Nanobody variants against a Catenulisporales phospholipase

An arginine on a strand of the target, a phospholipase from Catenulisporales, sits among glutamate, aspartate and leucine side chains from the nanobody's CDR3. Elsewhere in the site, CDR2 lies along a glycine-rich target loop. All structures and binding effects described here come from computation rather than measurement.

Target sequence, possibly a single domain of the protein: MSHAHTHHHYGPSSTASVVLDIGGDIGALILQSDASHLGREIEISPVSRQGEPASVRTHSMVRERHTTPPTYDAVYPDLREGEYVIWHAQDTPAGTVTITGGEISIYTFA

Starting nanobody: DVQLVESGGGLVQPGGSLRLSCAASGFTISTLTTGWFRQAPGKEREFIGAIGRRYGRLYYAISERGRFTISRDNSKNTLYLQMNSLRPEDTAVYYCAAKKGTGGEPDLEDNYDYWGQGTLVTVSS

Folding the sequences together gives this model.
């Protein structure tokens, strides 16, 4: 866990403000999860590159957000637009999501 | 060969100001998210703030509350940290860092791939 922002803030976090760096062909993903995944790194990869080794995948940590009640999200603030595979445990696809430049996309992770 | 070199640290009195510089080489500074961290003696490394690669959006630790300002000069390939109203508890080694990949939130040090060697700031009371 463990292991720290005005324009484009996304909710409070445990250590720092989150600001999304979106515009043009860059979008953001908010991957909604739950407390059982707290601290877990959730991996994603572009569909066109899903055959690459897991070690080079993009990832973000599920963190507790200080909402009422609390939410548990992984935030990817700066993704190139396109289609992405969301990965369960090692090498098991959970689904796909489309990232649109200038926009925030939501995916609910089981 | 990517390098980040911090400078501008030193001894400053409480209430004073200091500007740190981070000279980047081996990459164009506006192509990576770059930021500042600090580590006080005996403490874990702490996020201060970062500037986004594409649109230059600013991320600040909530605890900084406006005393510190991050800026970037692309013509000099340099990141800056302006620190005002310094206090003894700001005494730390200050690090510049760059985030190679996309994804991951900028306040987590584990998401940064390149680090400078640090510059010491001492605020003596």
């Amino acid at each position: 866990m463990s292991h720290a922002h005005t324009h484009h803030h996304y909710g409070p976090s445990s250590t720092a403000s989150v600001v999304l760096d979106i515009g043009g062909d860059i979008g953001a993903l908010i991957l909604q999860s739950d407390a059982s995944h707290l601290g877990r790194e959730i991996e994603i990869s572009p569909v066109s590159r899903q055959g690459e080794p897991a070690s080079v995948r993009t990832h973000s940590m599920v963190r507790e957000r200080h909402t009422t009640p609390p939410t548990y999200d992984a935030v990817y603030p700066d993704l190139r637009e396109g289609e992405y595979v969301i990965w369960h445990a090692q090498d098991t696809p959970a689904g796909t999501v489309t990232i649109t430049g200038g926009e925030i996309s939501i995916y609910t992770f089981a | 060969d990517v390098q980040l070199v911090e400078s501008g640290g030193g001894l400053v009195q409480p209430g004073g100001s200091l500007r740190l510089s981070c000279a980047a080489s081996g990459f164009t500074i506006s192509t990576l998210t770059t930021g500042w961290f600090r580590q006080a003696p005996g403490k874990e490394r702490e996020f201060i703030g970062a500037i986004g690669r594409r649109y230059g959006r600013l991320y600040y630790a909530i605890s900084e509350r406006g005393r510190f300002t991050i800026s970037r000069d692309n013509s000099k390939n340099t990141l800056y940290l302006q620190m005002n109203s310094l206090r003894p508890e700001d005494t730390a080694v200050y690090y510049c860092a760059a985030k190679k990949g996309t994804g991951g939130e900028p306040d987590l040090e584990d998401n940064y791939d390149y680090w400078g060697q640090g510059t010491l700031v001492t605020v003596s009371s």

Numbering runs sequentially along each chain and follows no antibody scheme. Every mutation is in the nanobody, and each variant is built on and compared with the best design so far, initially the starting one.

The first variant, D107Y in CDR3, comes out far behind in the prediction. D107 forms a salt bridge with target R63, hydrogen-bonds to target T15 and rests against target A16. Tyrosine replaces that compact carboxylate with a large neutral ring, so both charge and size may be at fault. The variant has no reliable modelled pose from which to read new contacts.

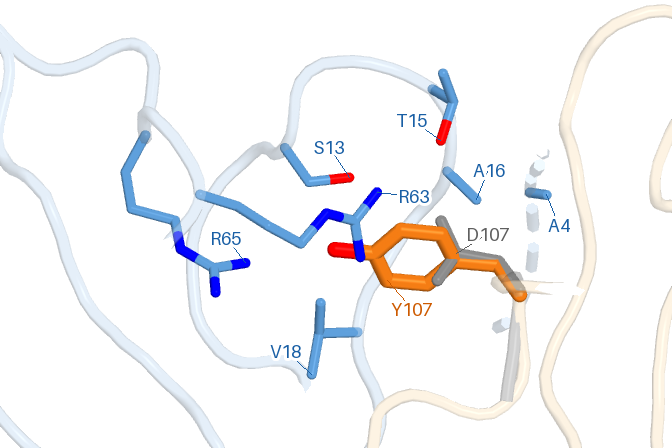
D107Y overlaid on the earlier pose, with the old side chain gray, the new one orange and target residues, including T15, A16 and R63, blue. Throughout, dashed lines are the polar contacts of just the one model drawn; the text follows the consensus of the predictions, so the two can differ.

Next door, L108T also falls far behind, with no dependable pose. L108 lies against target R63, whose side chain has a hydrocarbon stem as well as a charged tip. The shorter, more polar threonine probably covers it less well.

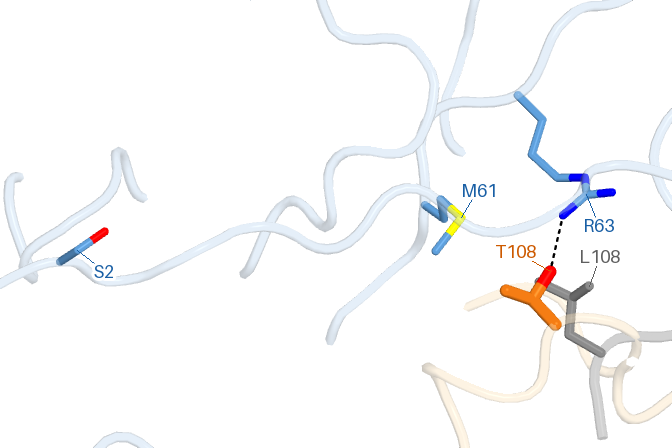
L108T beside target M61 and R63.

Pairing G103M with D107L in CDR3 gives a large predicted loss. G103 hydrogen-bonds through its backbone to target D78, and methionine adds bulk there. Leucine roughly keeps the shape of D107 but cannot pair with the charge of target R63. The complex is too uncertain to show which mutation matters more.

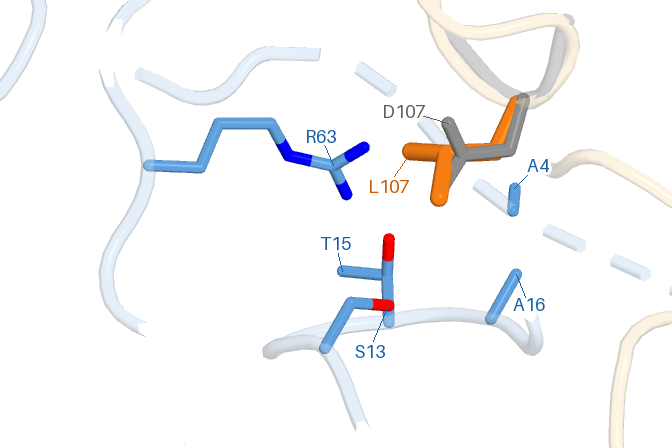
D107L overlaid on the earlier pose near target T15, A16 and R63.

D107I, on its own, lands far behind the starting design. Its placement is unresolved, but isoleucine can supply neither the salt bridge to target R63 nor a side-chain hydrogen bond to target T15. Hydrophobic bulk seems a poor substitute here.

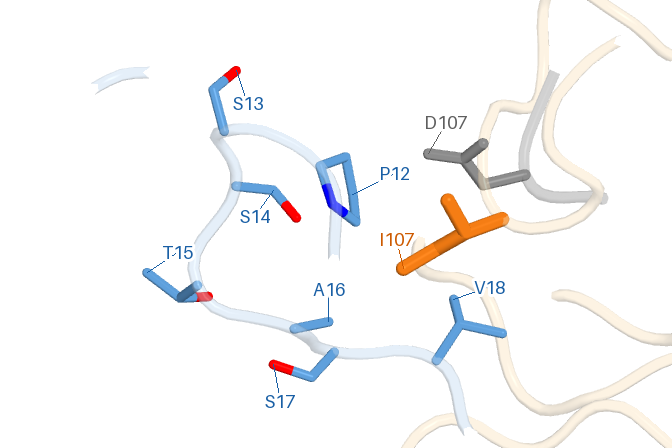
D107I with the target loop from P12 to V18.

With R57A in CDR2 and E105F in CDR3, the prediction drops sharply and gives no trustworthy pose. Alanine trims away the side chain that touches target D21. E105 lies against target V75 and forms salt bridges with target R63 and R65, which phenylalanine cannot do. The lost charge is a plausible cause, though the mutations are not separated.

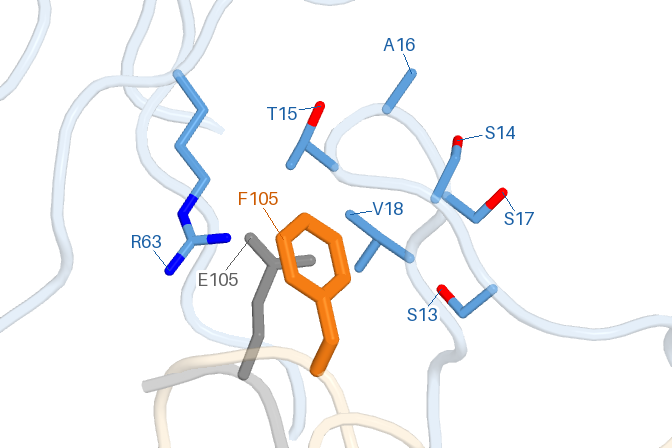
E105F with target R63 and the loop from S13 to V18.

A broader variant combines Y55G in CDR2 with T102V, E105F and D107F in CDR3, and it comes out far behind. Glycine removes the ring that covers target I22, G23 and I26, valine removes a hydroxyl beside target D78, and the phenylalanines replace the acids facing target R63. No clear pose emerges, and any of these losses could contribute.

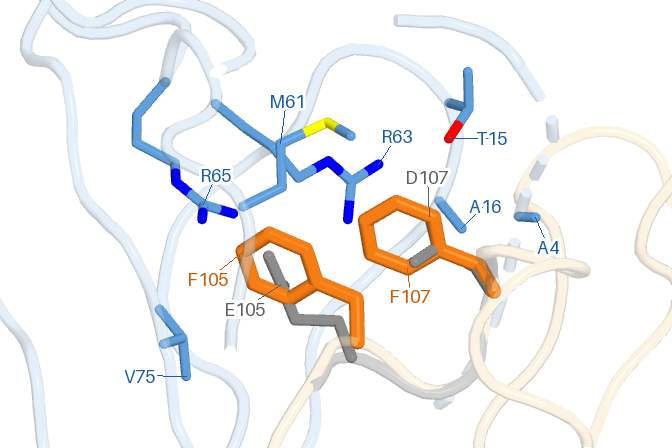
E105F and D107F overlaid on the earlier pose near target A16, R63, R65 and V75.

T33S in CDR1, together with G104N in CDR3, trails by a wide margin. T33 only grazes target D78, whereas G104 makes a backbone-to-backbone hydrogen bond with the target strand at H59. That close approach may depend on glycine's small size and flexibility, although there is no reliable pose to confirm it.

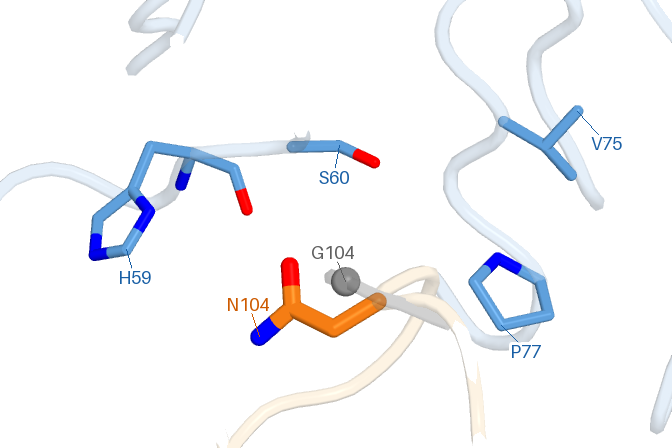
G104N overlaid on the earlier pose among target H59, S60, V75 and P77.

The combination of R57K in CDR2 with D107K, L108R and D110N in CDR3 is far behind in the prediction. R57K keeps its charge near target D21, and D110 has no lasting contact to lose. Positions 107 and 108, however, both turn positive where they met target R63, so repulsion may explain why the model finds no settled pose.

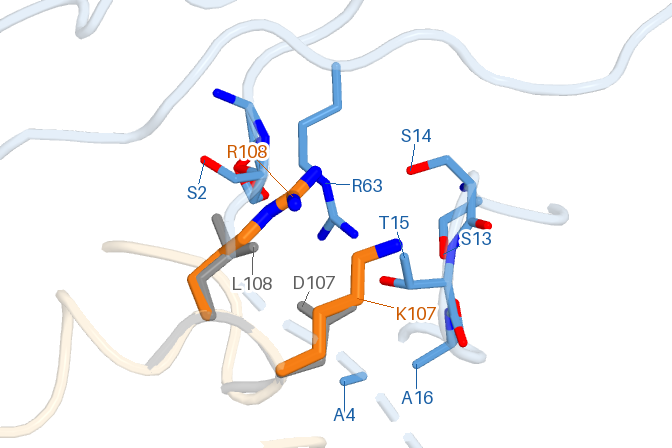
D107K and L108R overlaid on the earlier pose near target T15, A16 and R63.

Within CDR3, the set T102P, D107Y, D110S and N111E finishes far behind, its placement uncertain. T102 touches target D78, while D110 and N111 make no steady contact. D107Y already causes a large loss alone, and an acid at 111 apparently does not make up for it in this combination.

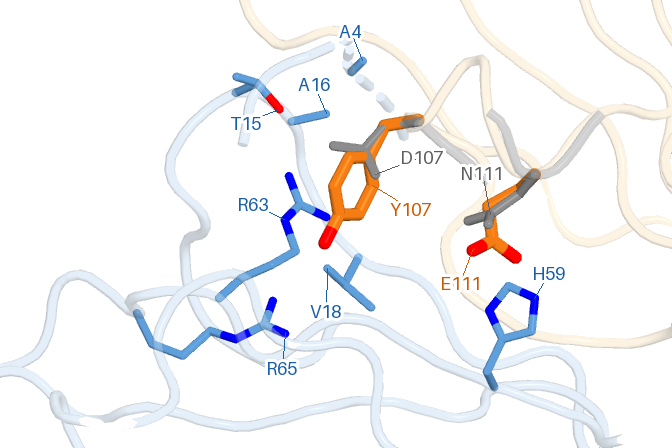
D107Y and N111E overlaid on the earlier pose with target T15, H59, R63 and R65.

R57L and Y59F, both in CDR2, come out about level with the starting design. Leucine keeps the contact with target D21 and adds target H7 and V19. Phenylalanine stays against target V19 but loses the hydrogen bond to its backbone, while binder R54 gains a salt bridge with target D25. Gains and losses may cancel, and the pair is not kept.

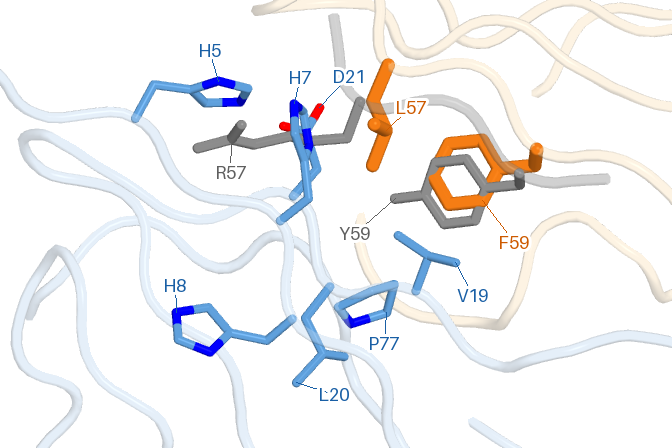
R57L and Y59F near target H7, V19 and D21.

Taken alone, D107F puts the design far behind and leaves its pose in doubt. Tyrosine, isoleucine and phenylalanine have now each cost heavily as single mutations. All are larger than aspartate and uncharged, which suggests that the space by target R63 suits a small acid.

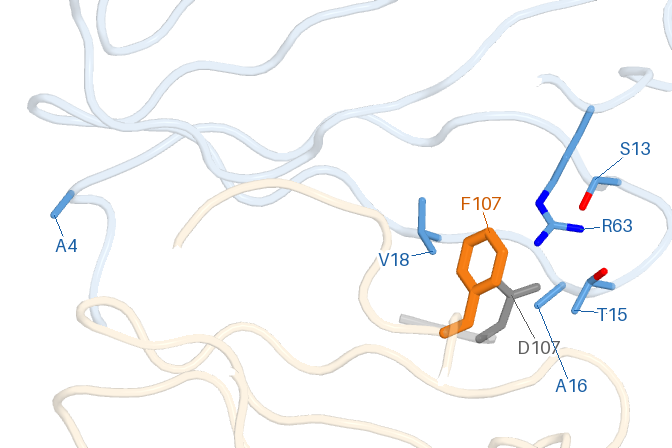
D107F near target T15, A16 and R63.

A large predicted setback follows from R54E in CDR2 with G104M in CDR3. R54 touches target I26 and sits close to the like charge of target R80, so an acid might seem suitable, but target D21 and D78 are also in the area. Methionine may crowd the backbone pairing with target H59. Without a credible pose, these explanations stay open.

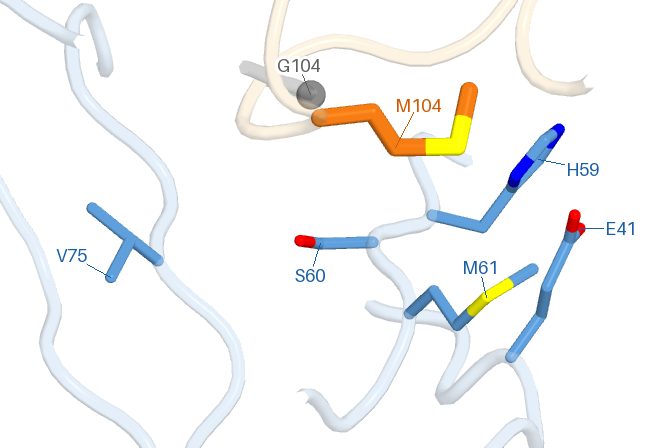
G104M with target H59, S60, M61 and V75.

The adjacent CDR3 mutations G104Y and E105I leave the design far behind, with no well-defined complex. They replace the glycine that meets target H59 and the acid that bridges target R63 and R65. Every replacement of G104 so far accompanies a large loss, though always alongside another mutation.

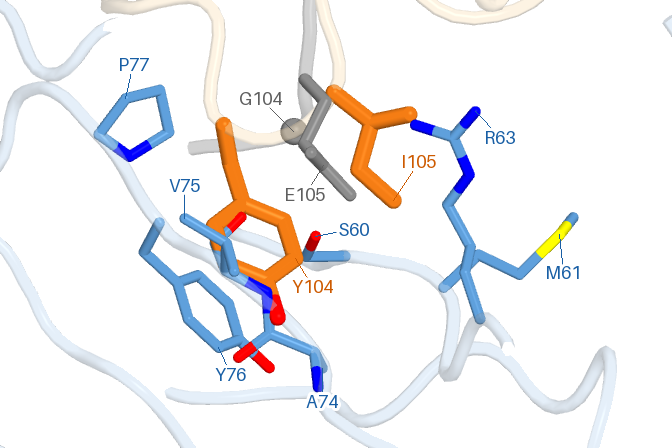
G104Y and E105I overlaid on the earlier pose near target S60, M61, R63 and V75.

R53Y in CDR2 with T102P in CDR3 comes out ahead in the prediction. Position 53 keeps its backbone hydrogen bond to target D21 and gives up the salt bridge with target D78. In exchange, the tyrosine lies against target I26 and D78 and hydrogen-bonds to the latter's backbone. Proline still touches target D78 and adds a backbone hydrogen bond to target T58, and binder R54 gains a salt bridge with target D25. Broader packing or a stiffer CDR3 could account for the gain. Both mutations are carried forward.

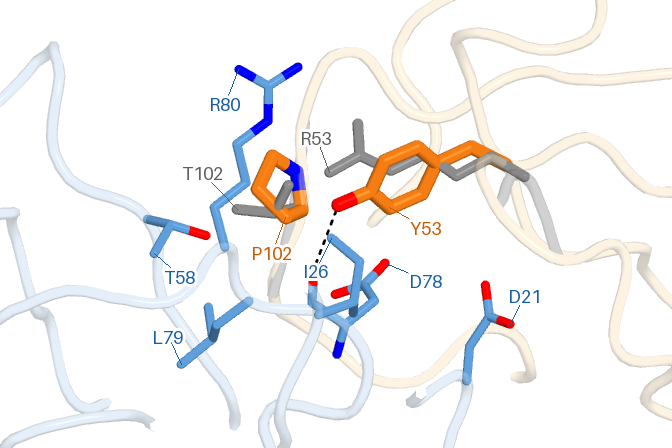
R53Y and T102P with target D21, I26, T58 and D78.

On that background, Y59H in CDR2 moves ahead again and is kept. Histidine still rests on target V19, but the tyrosine's hydrogen bond to that residue's backbone is gone. The bond therefore looks dispensable, though the contacts do not explain the improvement.

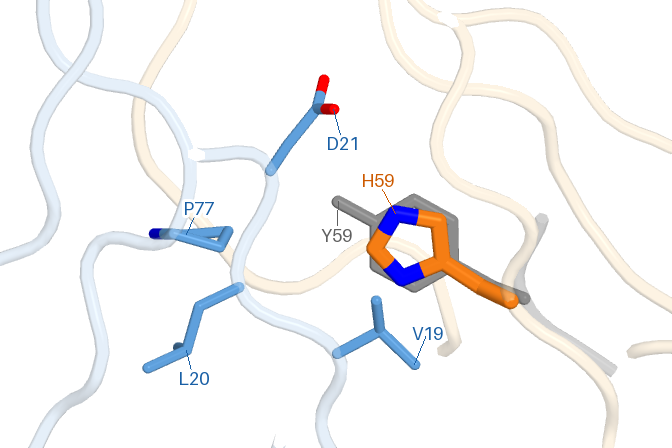
Y59H beside target V19, L20, D21 and P77.

T34V in CDR1 leaves the prediction essentially unchanged. Neither threonine nor the similarly shaped valine makes steady contact with the target, which fits a neutral result. T34 stays.

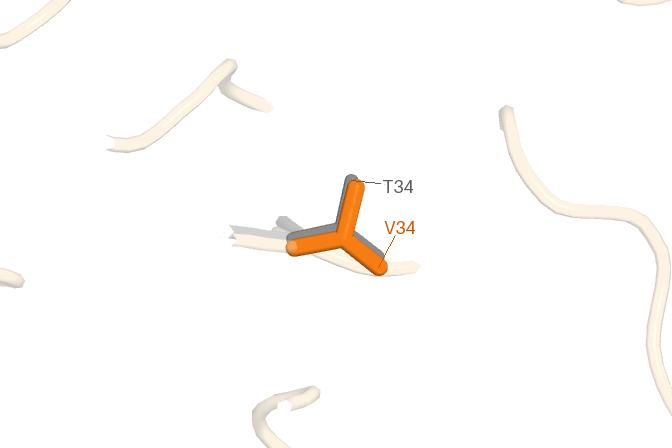
T34V, with no target residue near enough to draw.

R57A and E105F return, now on the best design so far, and come out far behind it. Here binder R57 touches target D21 and hydrogen-bonds with it and with the backbone of target I22, while E105 still bridges target R63 and R65. The pose again becomes unreliable, so the gains elsewhere apparently cannot offset this pair.

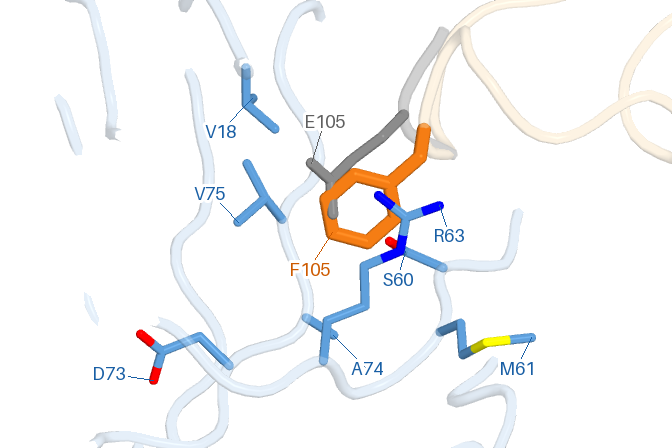
E105F among target M61, R63 and V75.

The next variant combines L32Y in CDR1, Y53R and L58Q in CDR2, and G103S in CDR3, and it comes out ahead. Position 32 has no steady contact before or after, and position 58 still only brushes target V19. The restored R53 trades the tyrosine's contacts for its former salt bridge with target D78. Where G103 made a backbone hydrogen bond to target D78, serine lies against target H59 and hydrogen-bonds to its backbone.

The neighbors shift too. Binder R54 and Y55 lose their links to target D25, and R54 gains hydrogen bonds with target D21 and the backbone of target D78. Serine may help hold CDR3 to the target strand, but no variant isolates its share. The whole set is carried forward.

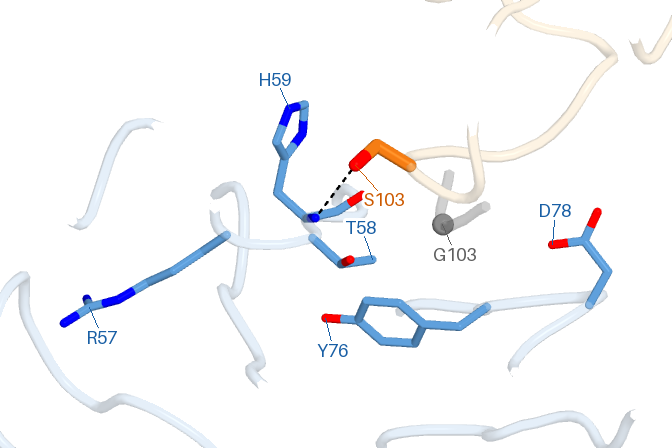
G103S near target T58, H59 and D78.

R54F with Y55F in CDR2 roughly ties with the best design so far and is not adopted. F54 lies against target I26, D78 and R80, removing the like-charge pairing but losing a hydrogen bond to the target D78 backbone. F55 keeps the ring contacts without the hydroxyl's bonds to target G23 and G24. Binder R53 picks up a bond to the target D78 backbone and P102 meets target L79, while binder R57 stops resting on target D21. These exchanges seem to balance.

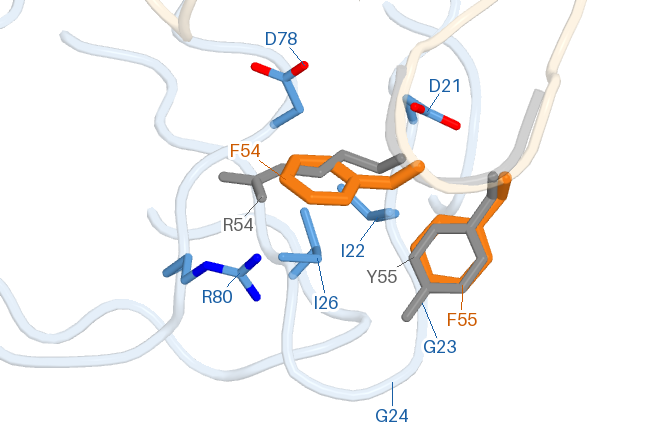
R54F and Y55F with target D21, G23, G24, I26, D78 and R80.

The best design overall carries L32Y, L58Q, Y59H, T102P and G103S, with position 53 back at arginine. It comes out far ahead of the start in the prediction, and its interface is modelled with confidence.

Final nanobody: DVQLVESGGGLVQPGGSLRLSCAASGFTISTYTTGWFRQAPGKEREFIGAIGRRYGRQHYAISERGRFTISRDNSKNTLYLQMNSLRPEDTAVYYCAAKKGPSGEPDLEDNYDYWGQGTLVTVSS

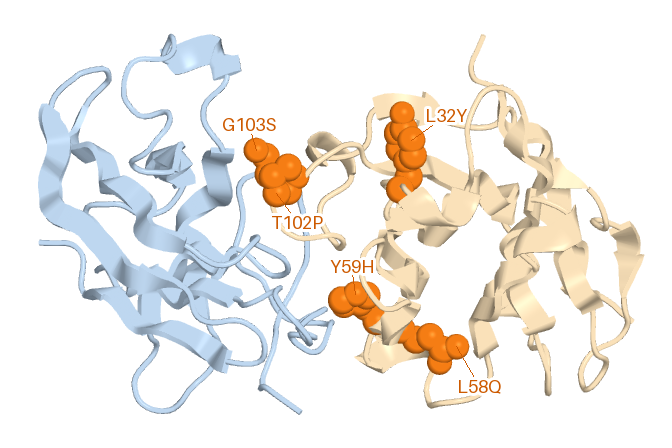
The final complex, with the target pale blue, the nanobody pale orange and side chains that differ from the start as orange spheres.

Against this target, the predictions favor an acidic CDR3 around target R63 and R65. Single mutations give the firmest support to aspartate at binder position 107 and leucine at 108. Glutamate at 105 and glycine at 104 also appear important, though that evidence comes from combined mutations. Proline at 102 and serine at 103, next to target T58 and H59, each belong to a favored combination.

In CDR2, the favored designs hold the backbone of positions 53 to 55 against target D21, with an aromatic ring at 55 over target I22, G23 and I26. Arginine or tyrosine at 53 can engage target D78, and histidine is preferred to tyrosine at binder position 59, against target V19. This loop tolerates some paired hydrophobic swaps, without a predicted gain. The predictions argue against bulky, hydrophobic or positive replacements for the CDR3 acids, a short polar residue at 108, and probably a larger residue at 104.